# Side-chain substitutions in a minibinder against a pullulanase-type C-terminal domain

The target was the alpha-1,6-glucosidases pullulanase-type C-terminal domain-containing protein from Pentapetalae.

Target sequence: MLTANAIQERVHFHNTGPSSVPGLIVMSIEDGHEGLPGLSQLDPIYSYIVVIVNACPTEVSFTSSVRARTLQLHPVQVMSTDEIVKRSTFDTNSGCFTVPARTTSVFVEPRGL

Starting binder: GDDEVTIRVDSPNKVTIRKGGYEIIFRFNNDDDDDSVEVKVKKKKKIKISDLIQIIQKLFLFAFKNFSISSALKYILSVAALFRNQ

Co-folded model of the target and the binder:
């Protein structure tokens, strides 16, 4: 369970403002690292999560500032029988997400040692 | 009123979200170490895309307020599995 302040520090919405793409949610969840200053670590598996909801009838690309992260489609979706969600991609070099029409994709950064 | 999104925690493994006659029920099945999540959608009328987006945003924020990150992800993934059928 998280306080309102903890939510505000960790959860961010990116497709906002007058230029926003209608029907698109881009939400990130940041977690901390054990033993480092900043956010405390709440999840043992993932340090960063990006949830993209594309309610549009077309595929959408969204470029974000998370270029240096190693984001991959969540394993549940990778192993899903839904062949469309498996086409979701993140390009580390450009920071560009691509999400198929009418698809919700969850990208995660596994904690590395 | 009826246009507001409401969230009800019925039990540790059941959450109900309601807006405008549209109702989403999440049931988290943890019996027998099964990580399956049952999601039912009950609606009395056609849902607008803008209403669906608001429901999803509030569900995601509610999940992170009330559950661990891993549990919140299970709810989000269940919504994702059903989203295409709307």
């Amino acid at each position: 369970m998280l306080t309102a302040n903890a939510i505000q520090e960790r959860v961010h919405f990116h497709n906002t403002g007058p230029s926003s793409v209608p029907g698109l949610i881009v939400m990130s969840i940041e977690d901390g690292h054990e033993g480092l200053p900043g956010l405390s670590q709440l999840d043992p598996i993932y340090s960063y999560i990006v949830v993209i909801v594309n309610a549009c009838p077309t595929e959408v690309s969204f470029t974000s500032s998370v270029r240096a992260r190693t984001l991959q489609l969540h394993p549940v979706q990778v192993m899903s029988t839904d062949e469309i969600v498996k086409r979701s991609t993140f390009d580390t070099n450009s920071g560009c997400f691509t999400v198929p029409a009418r698809t919700t994709s969850v990208f995660v950064e596994p904690r590395g040692l | 009123g009826d246009d507001e999104v409401t969230i009800r925690v019925d039990s540790p493994n059941k959450v109900t979200i309601r807006k405008g006659g549209y109702e989403i029920i999440f049931r988290f099945n943890n019996d027998d170490d099964d990580d399956s999540v049952e999601v039912k959608v009950k609606k009395k009328k056609k849902i607008k895309i803008s209403d669906l987006i608001q429901i999803i945003q509030k569900l995601f924020l509610f999940a992170f307020k009330n559950f661990s990150i891993s549990s919140a992800l299970k709810y989000i993934l269940s919504v994702a599995a059903l989203f295409r059928n709307q």

All structures and binding outcomes here are computer predictions, not measurements.

## 1. I55M+S70K+L77I

In the starting binder, which served as the first reference, Ile55 had no steady target contact and Ser70 grazed target Asp43. Leu77, in helix 2, packed against target His74, Val76, Gln77 and Val106.

The mutant was predicted to bind about equally well and was not kept. Ile77 retained those partners, suggesting that either isomer fitted this patch, while Met55 and Lys70 made no lasting contact.

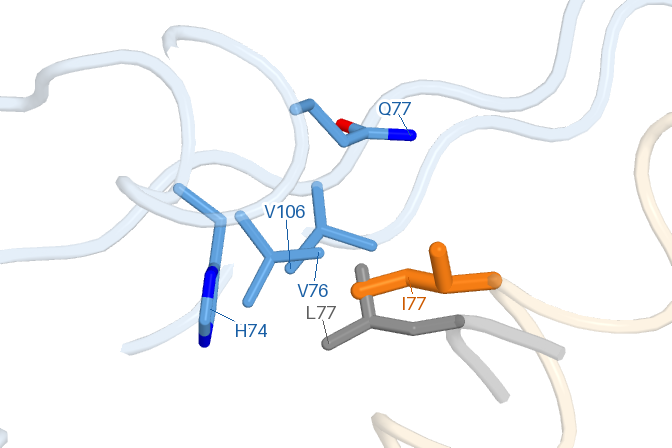
L77I beside target His74, Val76, Gln77 and Val106, with the old side chain gray, the new one orange and target residues blue. Here and below, any dashes link polar atoms that lie close in one sampled model; the text counts only contacts that most of the models share.

## 2. F60W+I69V+L77E

Binder Phe60, in helix 1, lay against target Met27, Val51 and Val53. Ile69, in helix 2, touched target Leu42 and Asp43, and Leu77 occupied the target's Val76 patch.

The modelled interaction weakened, and the reference stood. No reliable pose emerged. A bulkier ring, a shorter side chain or a charge beside valines could each have contributed.

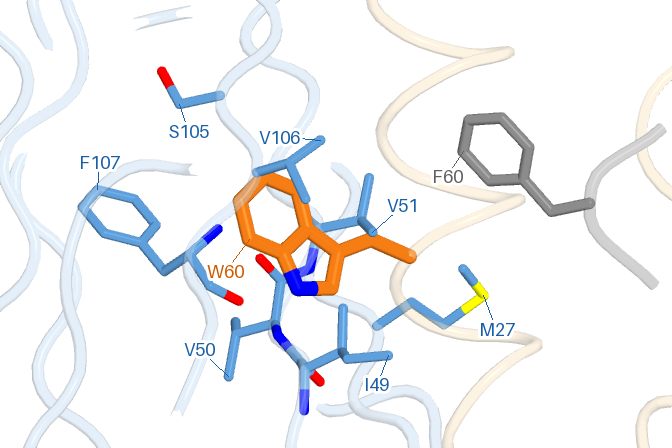
F60W laid onto the reference pose, with target residues including Met27, Val51 and Val106.

## 3. I53A+I69F+R84F

Binder Ile53 packed against target Ile25, and Ile69 against target Leu42 and Asp43. Binder Arg84 touched target Ile84, formed a salt bridge with target Asp82, and hydrogen-bonded to target Thr103 and the Arg102 backbone.

By the model, this mutant was less likely to bind, and it was dropped. Its placement was uncertain. Phenylalanine cannot reproduce arginine's polar bonds, but the other two substitutions may also have mattered.

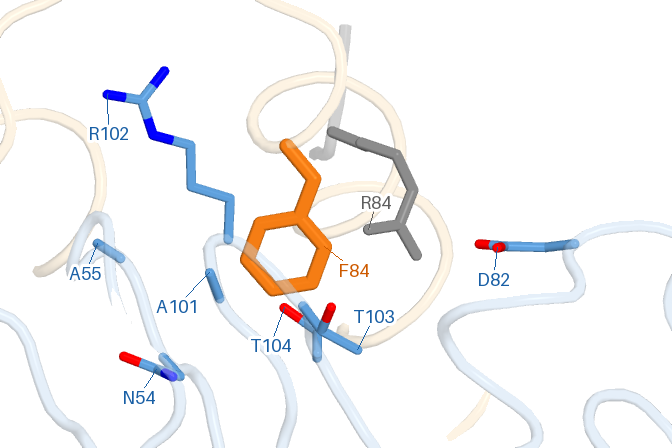
R84F laid onto the reference pose, with target residues including Asp82, Arg102 and Thr103.

## 4. I53L

Binder Ile53, in helix 1, rested on Ile25 in a target strand.

The mutant was predicted to bind better and became the reference. Leu53 kept that contact and added target Gly23 and Ala55, while binder Gln57 shifted from target Ile25 to Phe13. Leucine branches farther from the backbone than isoleucine, which probably let it cover more of this nonpolar surface.

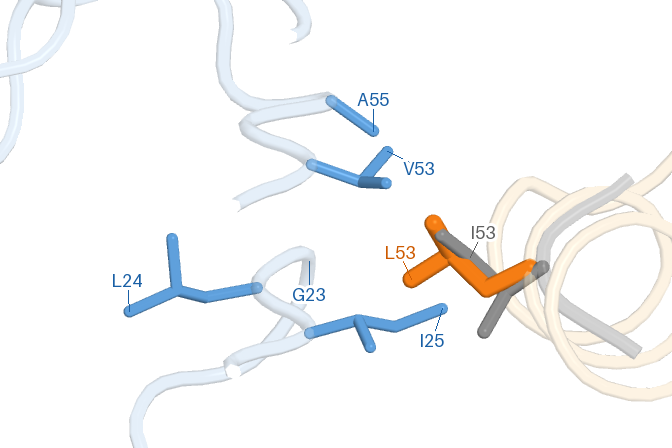
I53L with target Gly23, Leu24, Ile25, Val53 and Ala55.

## 5. F64Y+K65Y+F83Q

Binder Phe64 packed against target Met27 and Ile29. Lys65 touched target Ile7 and shared a backbone hydrogen bond with target Leu2. In helix 2, Phe83 covered target Val53, Asn54, Ala55, Arg102 and Thr103.

Predicted binding worsened, so the reference was retained. The model found no dependable pose. A hydroxyl at position 64 or the loss of the ring at 83 might have disturbed nonpolar packing, though no substitution was isolated.

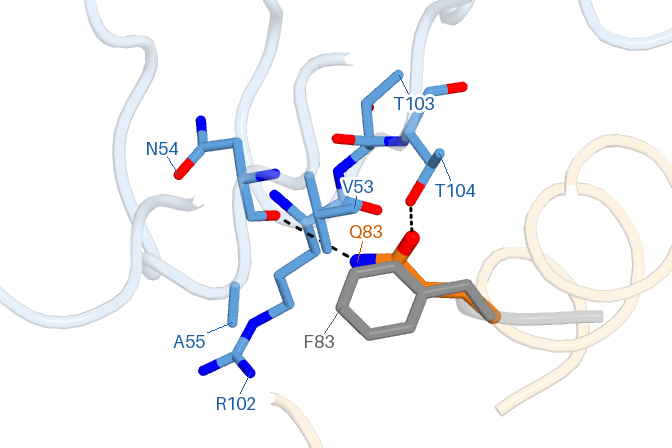
F83Q with target residues including Val53, Ala55, Arg102 and Thr103.

## 6. K65A

Binder Lys65, in helix 1, met the target's N-terminal region at Leu2 and Ile7.

The modelled interaction was essentially unchanged, and the substitution was not adopted here. Ala65 preserved both the hydrogen bond to target Leu2 and the packing against Ile7. Because that bond joined two backbones, lysine's length and charge appeared dispensable.

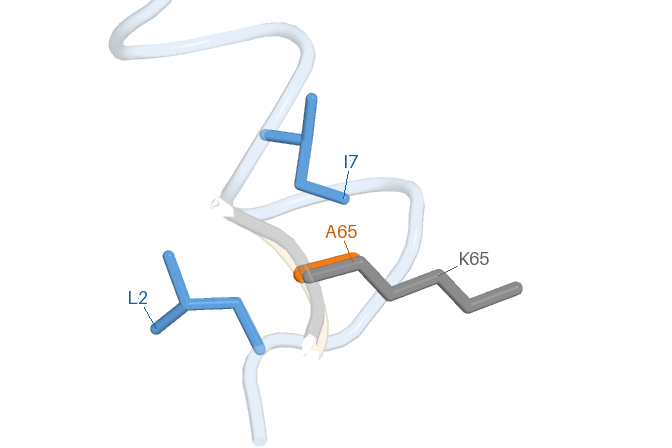
K65A with target Leu2 and Ile7.

## 7. I76V

Binder Ile76, in helix 2, packed against Val51 in a target strand.

The mutant was about as likely to bind, by the model, and the reference stayed. The shorter Val76 only brushed target Val51 and Thr104, while nearby binder residues gained some contacts and lost others. The extra carbon of isoleucine seemed to contribute little.

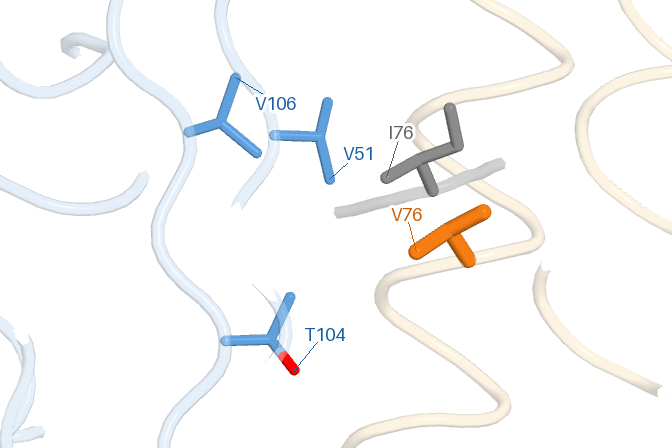
I76V with target Val51, Thr104 and Val106.

## 8. F64E

The ring of binder Phe64, in helix 1, sat against target Met27 and Ile29.

The modelled interaction became far weaker, and the mutant was discarded. It could not be placed with confidence. Glutamate probably removed hydrophobic packing and left a charge against side chains unable to compensate for the water it would have to shed.

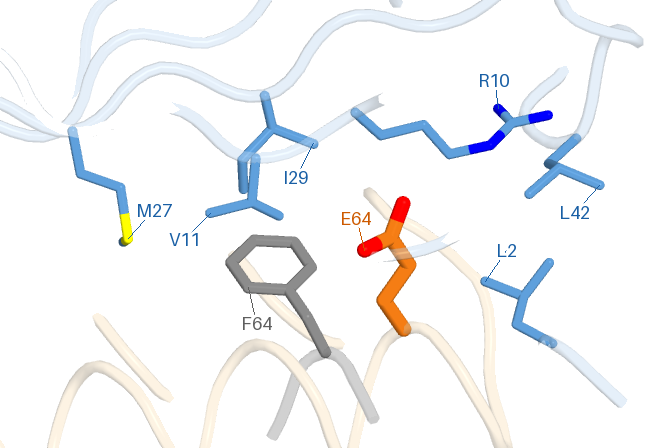
F64E with target residues including Val11, Met27, Ile29 and Leu42.

## 9. I49D+Q57F+L77V

In binder helix 1, Ile49 grazed target Ala55 and Gln57 packed against target Phe13. Leu77 still contacted target His74, Val76, Gln77 and Val106.

This combination was predicted to bind worse and was set aside. Without a trustworthy pose, the effects of the new charge, the added ring and the shortened side chain could not be separated.

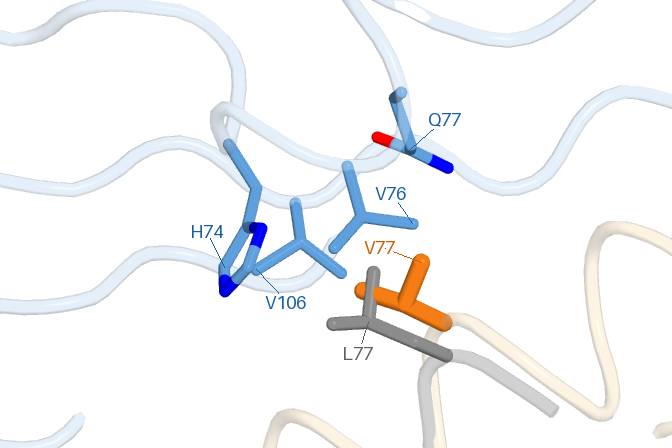
L77V with target His74, Val76, Gln77 and Val106.

## 10. L53W

Binder Leu53 spanned target Gly23, Ile25 and Ala55.

The model rated the mutant less likely to bind, and leucine was kept. No firm pose was obtained. The indole was probably too bulky for a site that had preferred leucine to isoleucine, which suggested that shape mattered as well as hydrophobicity.

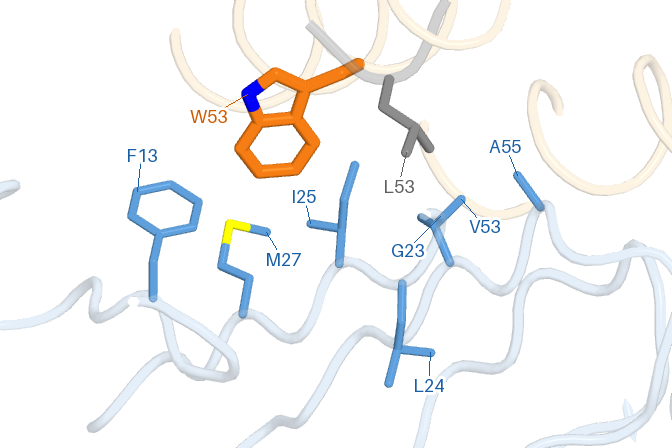
L53W with target residues including Gly23, Ile25 and Ala55.

## 11. L53A+K65M+F83I

Binder Leu53 contacted target Gly23, Ile25 and Ala55, and Lys65 met target Leu2 and Ile7. Phe83 lay across target Val53 to Ala55, Arg102 and Thr103.

Predicted binding was far worse, leaving the reference in place. The binding pose was unresolved. Positions 53 and 83 both bordered target Ala55, so shrinking them together may have stripped packing from one region, although Met65 could not be excluded as a cause.

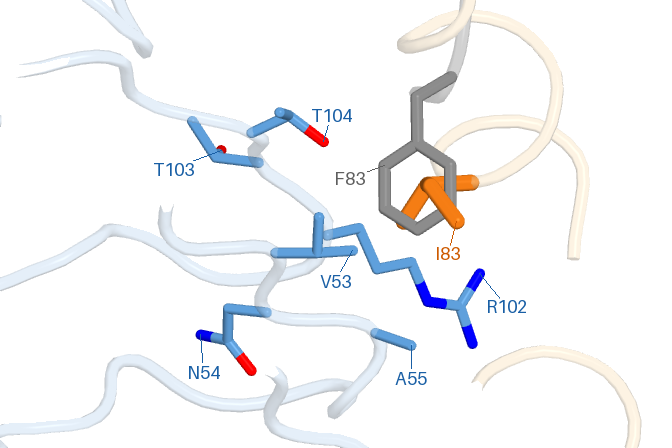
F83I with target residues including Val53, Ala55, Arg102 and Thr103.

## 12. F64I+K65A+L73I

Binder Phe64 touched target Met27 and Ile29, and Lys65 touched target Leu2 and Ile7. Leu73, in helix 2, packed against target Tyr46 and Ile49.

The modelled interaction grew stronger, and this mutant became the reference. Ile64 kept target Ile29, which binder Phe60 and Ile69 now also reached. Ala65 preserved the lysine's contacts, and Ile73 exchanged target Tyr46 for His74 and Val106 while keeping Ile49. Some contacts elsewhere were lost, including binder Ile76 with target Val51.

K65A alone had been neutral, so repacking around the isoleucines was a plausible cause, but neither could be credited individually.

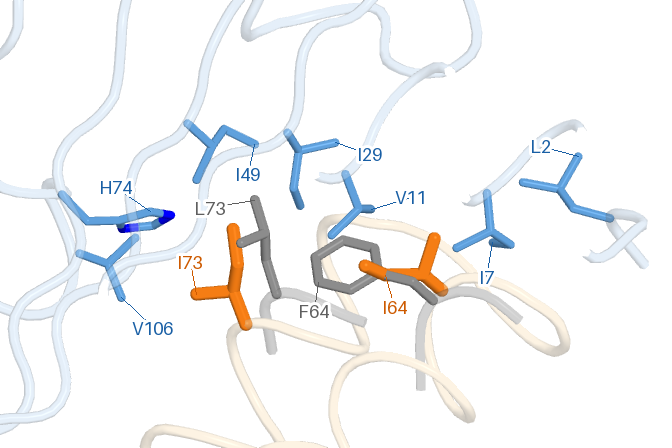
L73I and F64I with target residues including Ile29, Ile49, His74 and Val106.

## 13. I49P

In this reference, binder Ile49 of helix 1 packed against target Ala55.

The mutant was predicted to bind far better and was carried forward. Pro49 touched target Ala55 and Arg102. Binder Ile76 regained target Val51, and binder Phe83 packed against target Arg102. Proline often suits the first turn of a helix and may have steadied this end, since the added contacts alone seemed modest for so large a gain.

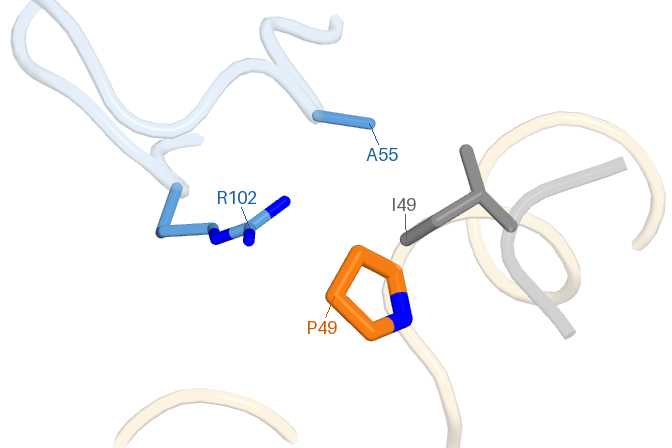
I49P with target Ala55 and Arg102.

## 14. D33N+L52H+L77I

Binder Asp33, in a loop, had no steady target contact. Leu52, in helix 1, packed against target Val53, and Leu77 against target His74, Val76, Gln77 and Val106.

By the model, the mutant was more likely to bind, and it became the reference. Asn33 remained off the interface, His52 only skimmed target Val53, and Ile77 kept the leucine's partners. Binder Leu53 gained target Leu24, while binder Ile73, Ile76 and Phe83 lost some packing. These contacts did not explain the improvement.

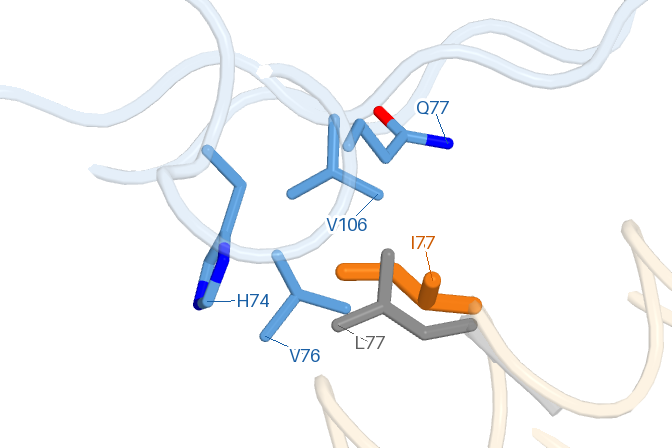
L77I with target His74, Val76, Gln77 and Val106.

## 15. I76V

Binder Ile76 now made only marginal contact with target Val51.

Predicted binding stayed about level, and isoleucine was retained. Val76 lightly touched target Val51, Thr104 and Val106. As in mutant 7, contacts shifted elsewhere, and the position seemed to accept either branched side chain.

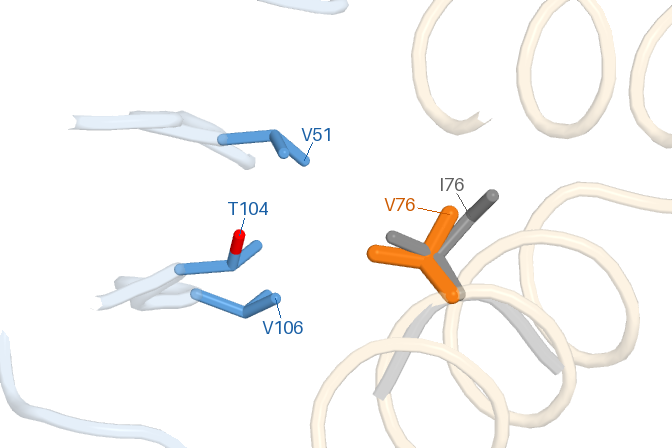
I76V with target Val51, Thr104 and Val106.

## 16. F67R

Binder Phe67, in the loop between the helices, had no persistent target contact.

The modelled interaction held roughly steady, and the reference was unchanged. Arg67 also stayed clear of the target, which probably explained why so different a side chain was tolerated.

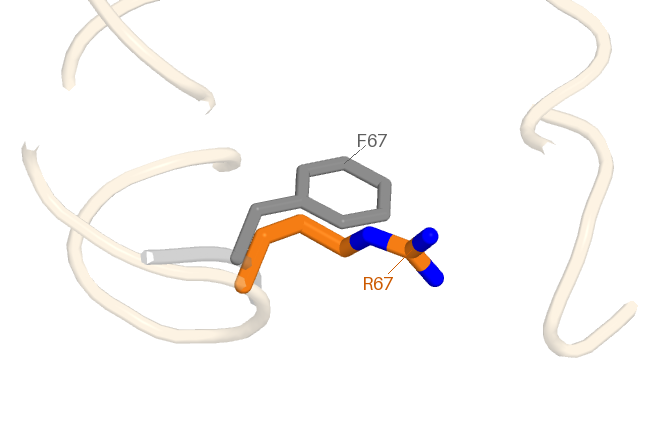
F67R, with no target residue close enough to be drawn.

## 17. Q57K

Binder Gln57, in helix 1, packed against target Phe13, Ile25 and Met27.

The mutant was predicted to bind far worse and was rejected. Lys57 still touched target Phe13 and Ile25 but lost Met27. That small contact change suggested a further cost, probably from partly burying a positive charge on a nonpolar surface that had accepted a neutral amide.

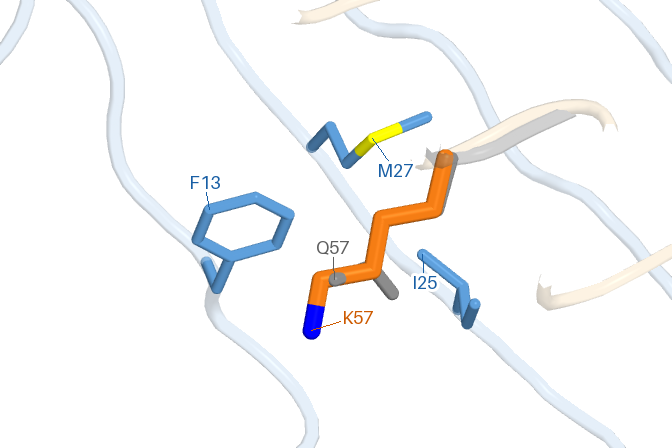
Q57K with target Phe13, Ile25 and Met27.

## Final design

Mutant 14 was the best overall, carrying D33N+I49P+L52H+I53L+F64I+K65A+L73I+L77I. It had a confidently modelled interface and was predicted to bind far better than the starting binder.

Final binder: GDDEVTIRVDSPNKVTIRKGGYEIIFRFNNDDNDDSVEVKVKKKKKIKPSDHLQIIQKLFLFAIANFSISSAIKYIISVAALFRNQ

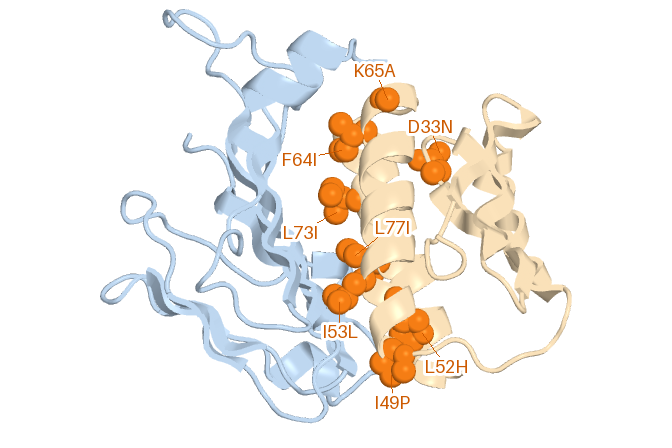
The final complex, with the target pale blue, the binder pale orange and side chains that differ from the start as orange spheres.

## What the predictions favored

The predictions favored two binder helices covering the target's hydrophobic strands. In helix 1, the clearest preferences were proline at 49, near target Arg102, and leucine at 53, around target Ile25. Neutral glutamine at 57 and phenylalanine at 60 covered the region of target Met27. Position 64 suited a nonpolar side chain, phenylalanine or isoleucine, against target Ile29. Alanine sufficed at 65, where the backbone supplied the hydrogen bond.

In helix 2, isoleucines at 69, 73 and 77 packed around target Leu42, Ile49 and Val76, respectively, and Ala80 met target Thr104. Binder Arg84 supplied the salt bridge to target Asp82 and neighboring hydrogen bonds. Binder Phe60, Ile69, Phe83 and Arg84 were replaced only in combinations, all predicted to bind worse, so keeping them was prudent but their individual importance remained uncertain. Binder positions 67 and 76 tolerated the substitutions tried.

The predictions argued most clearly against charge on the target's nonpolar face, as with Lys57 or Glu64 in the binder, and against the bulk of tryptophan at binder position 53.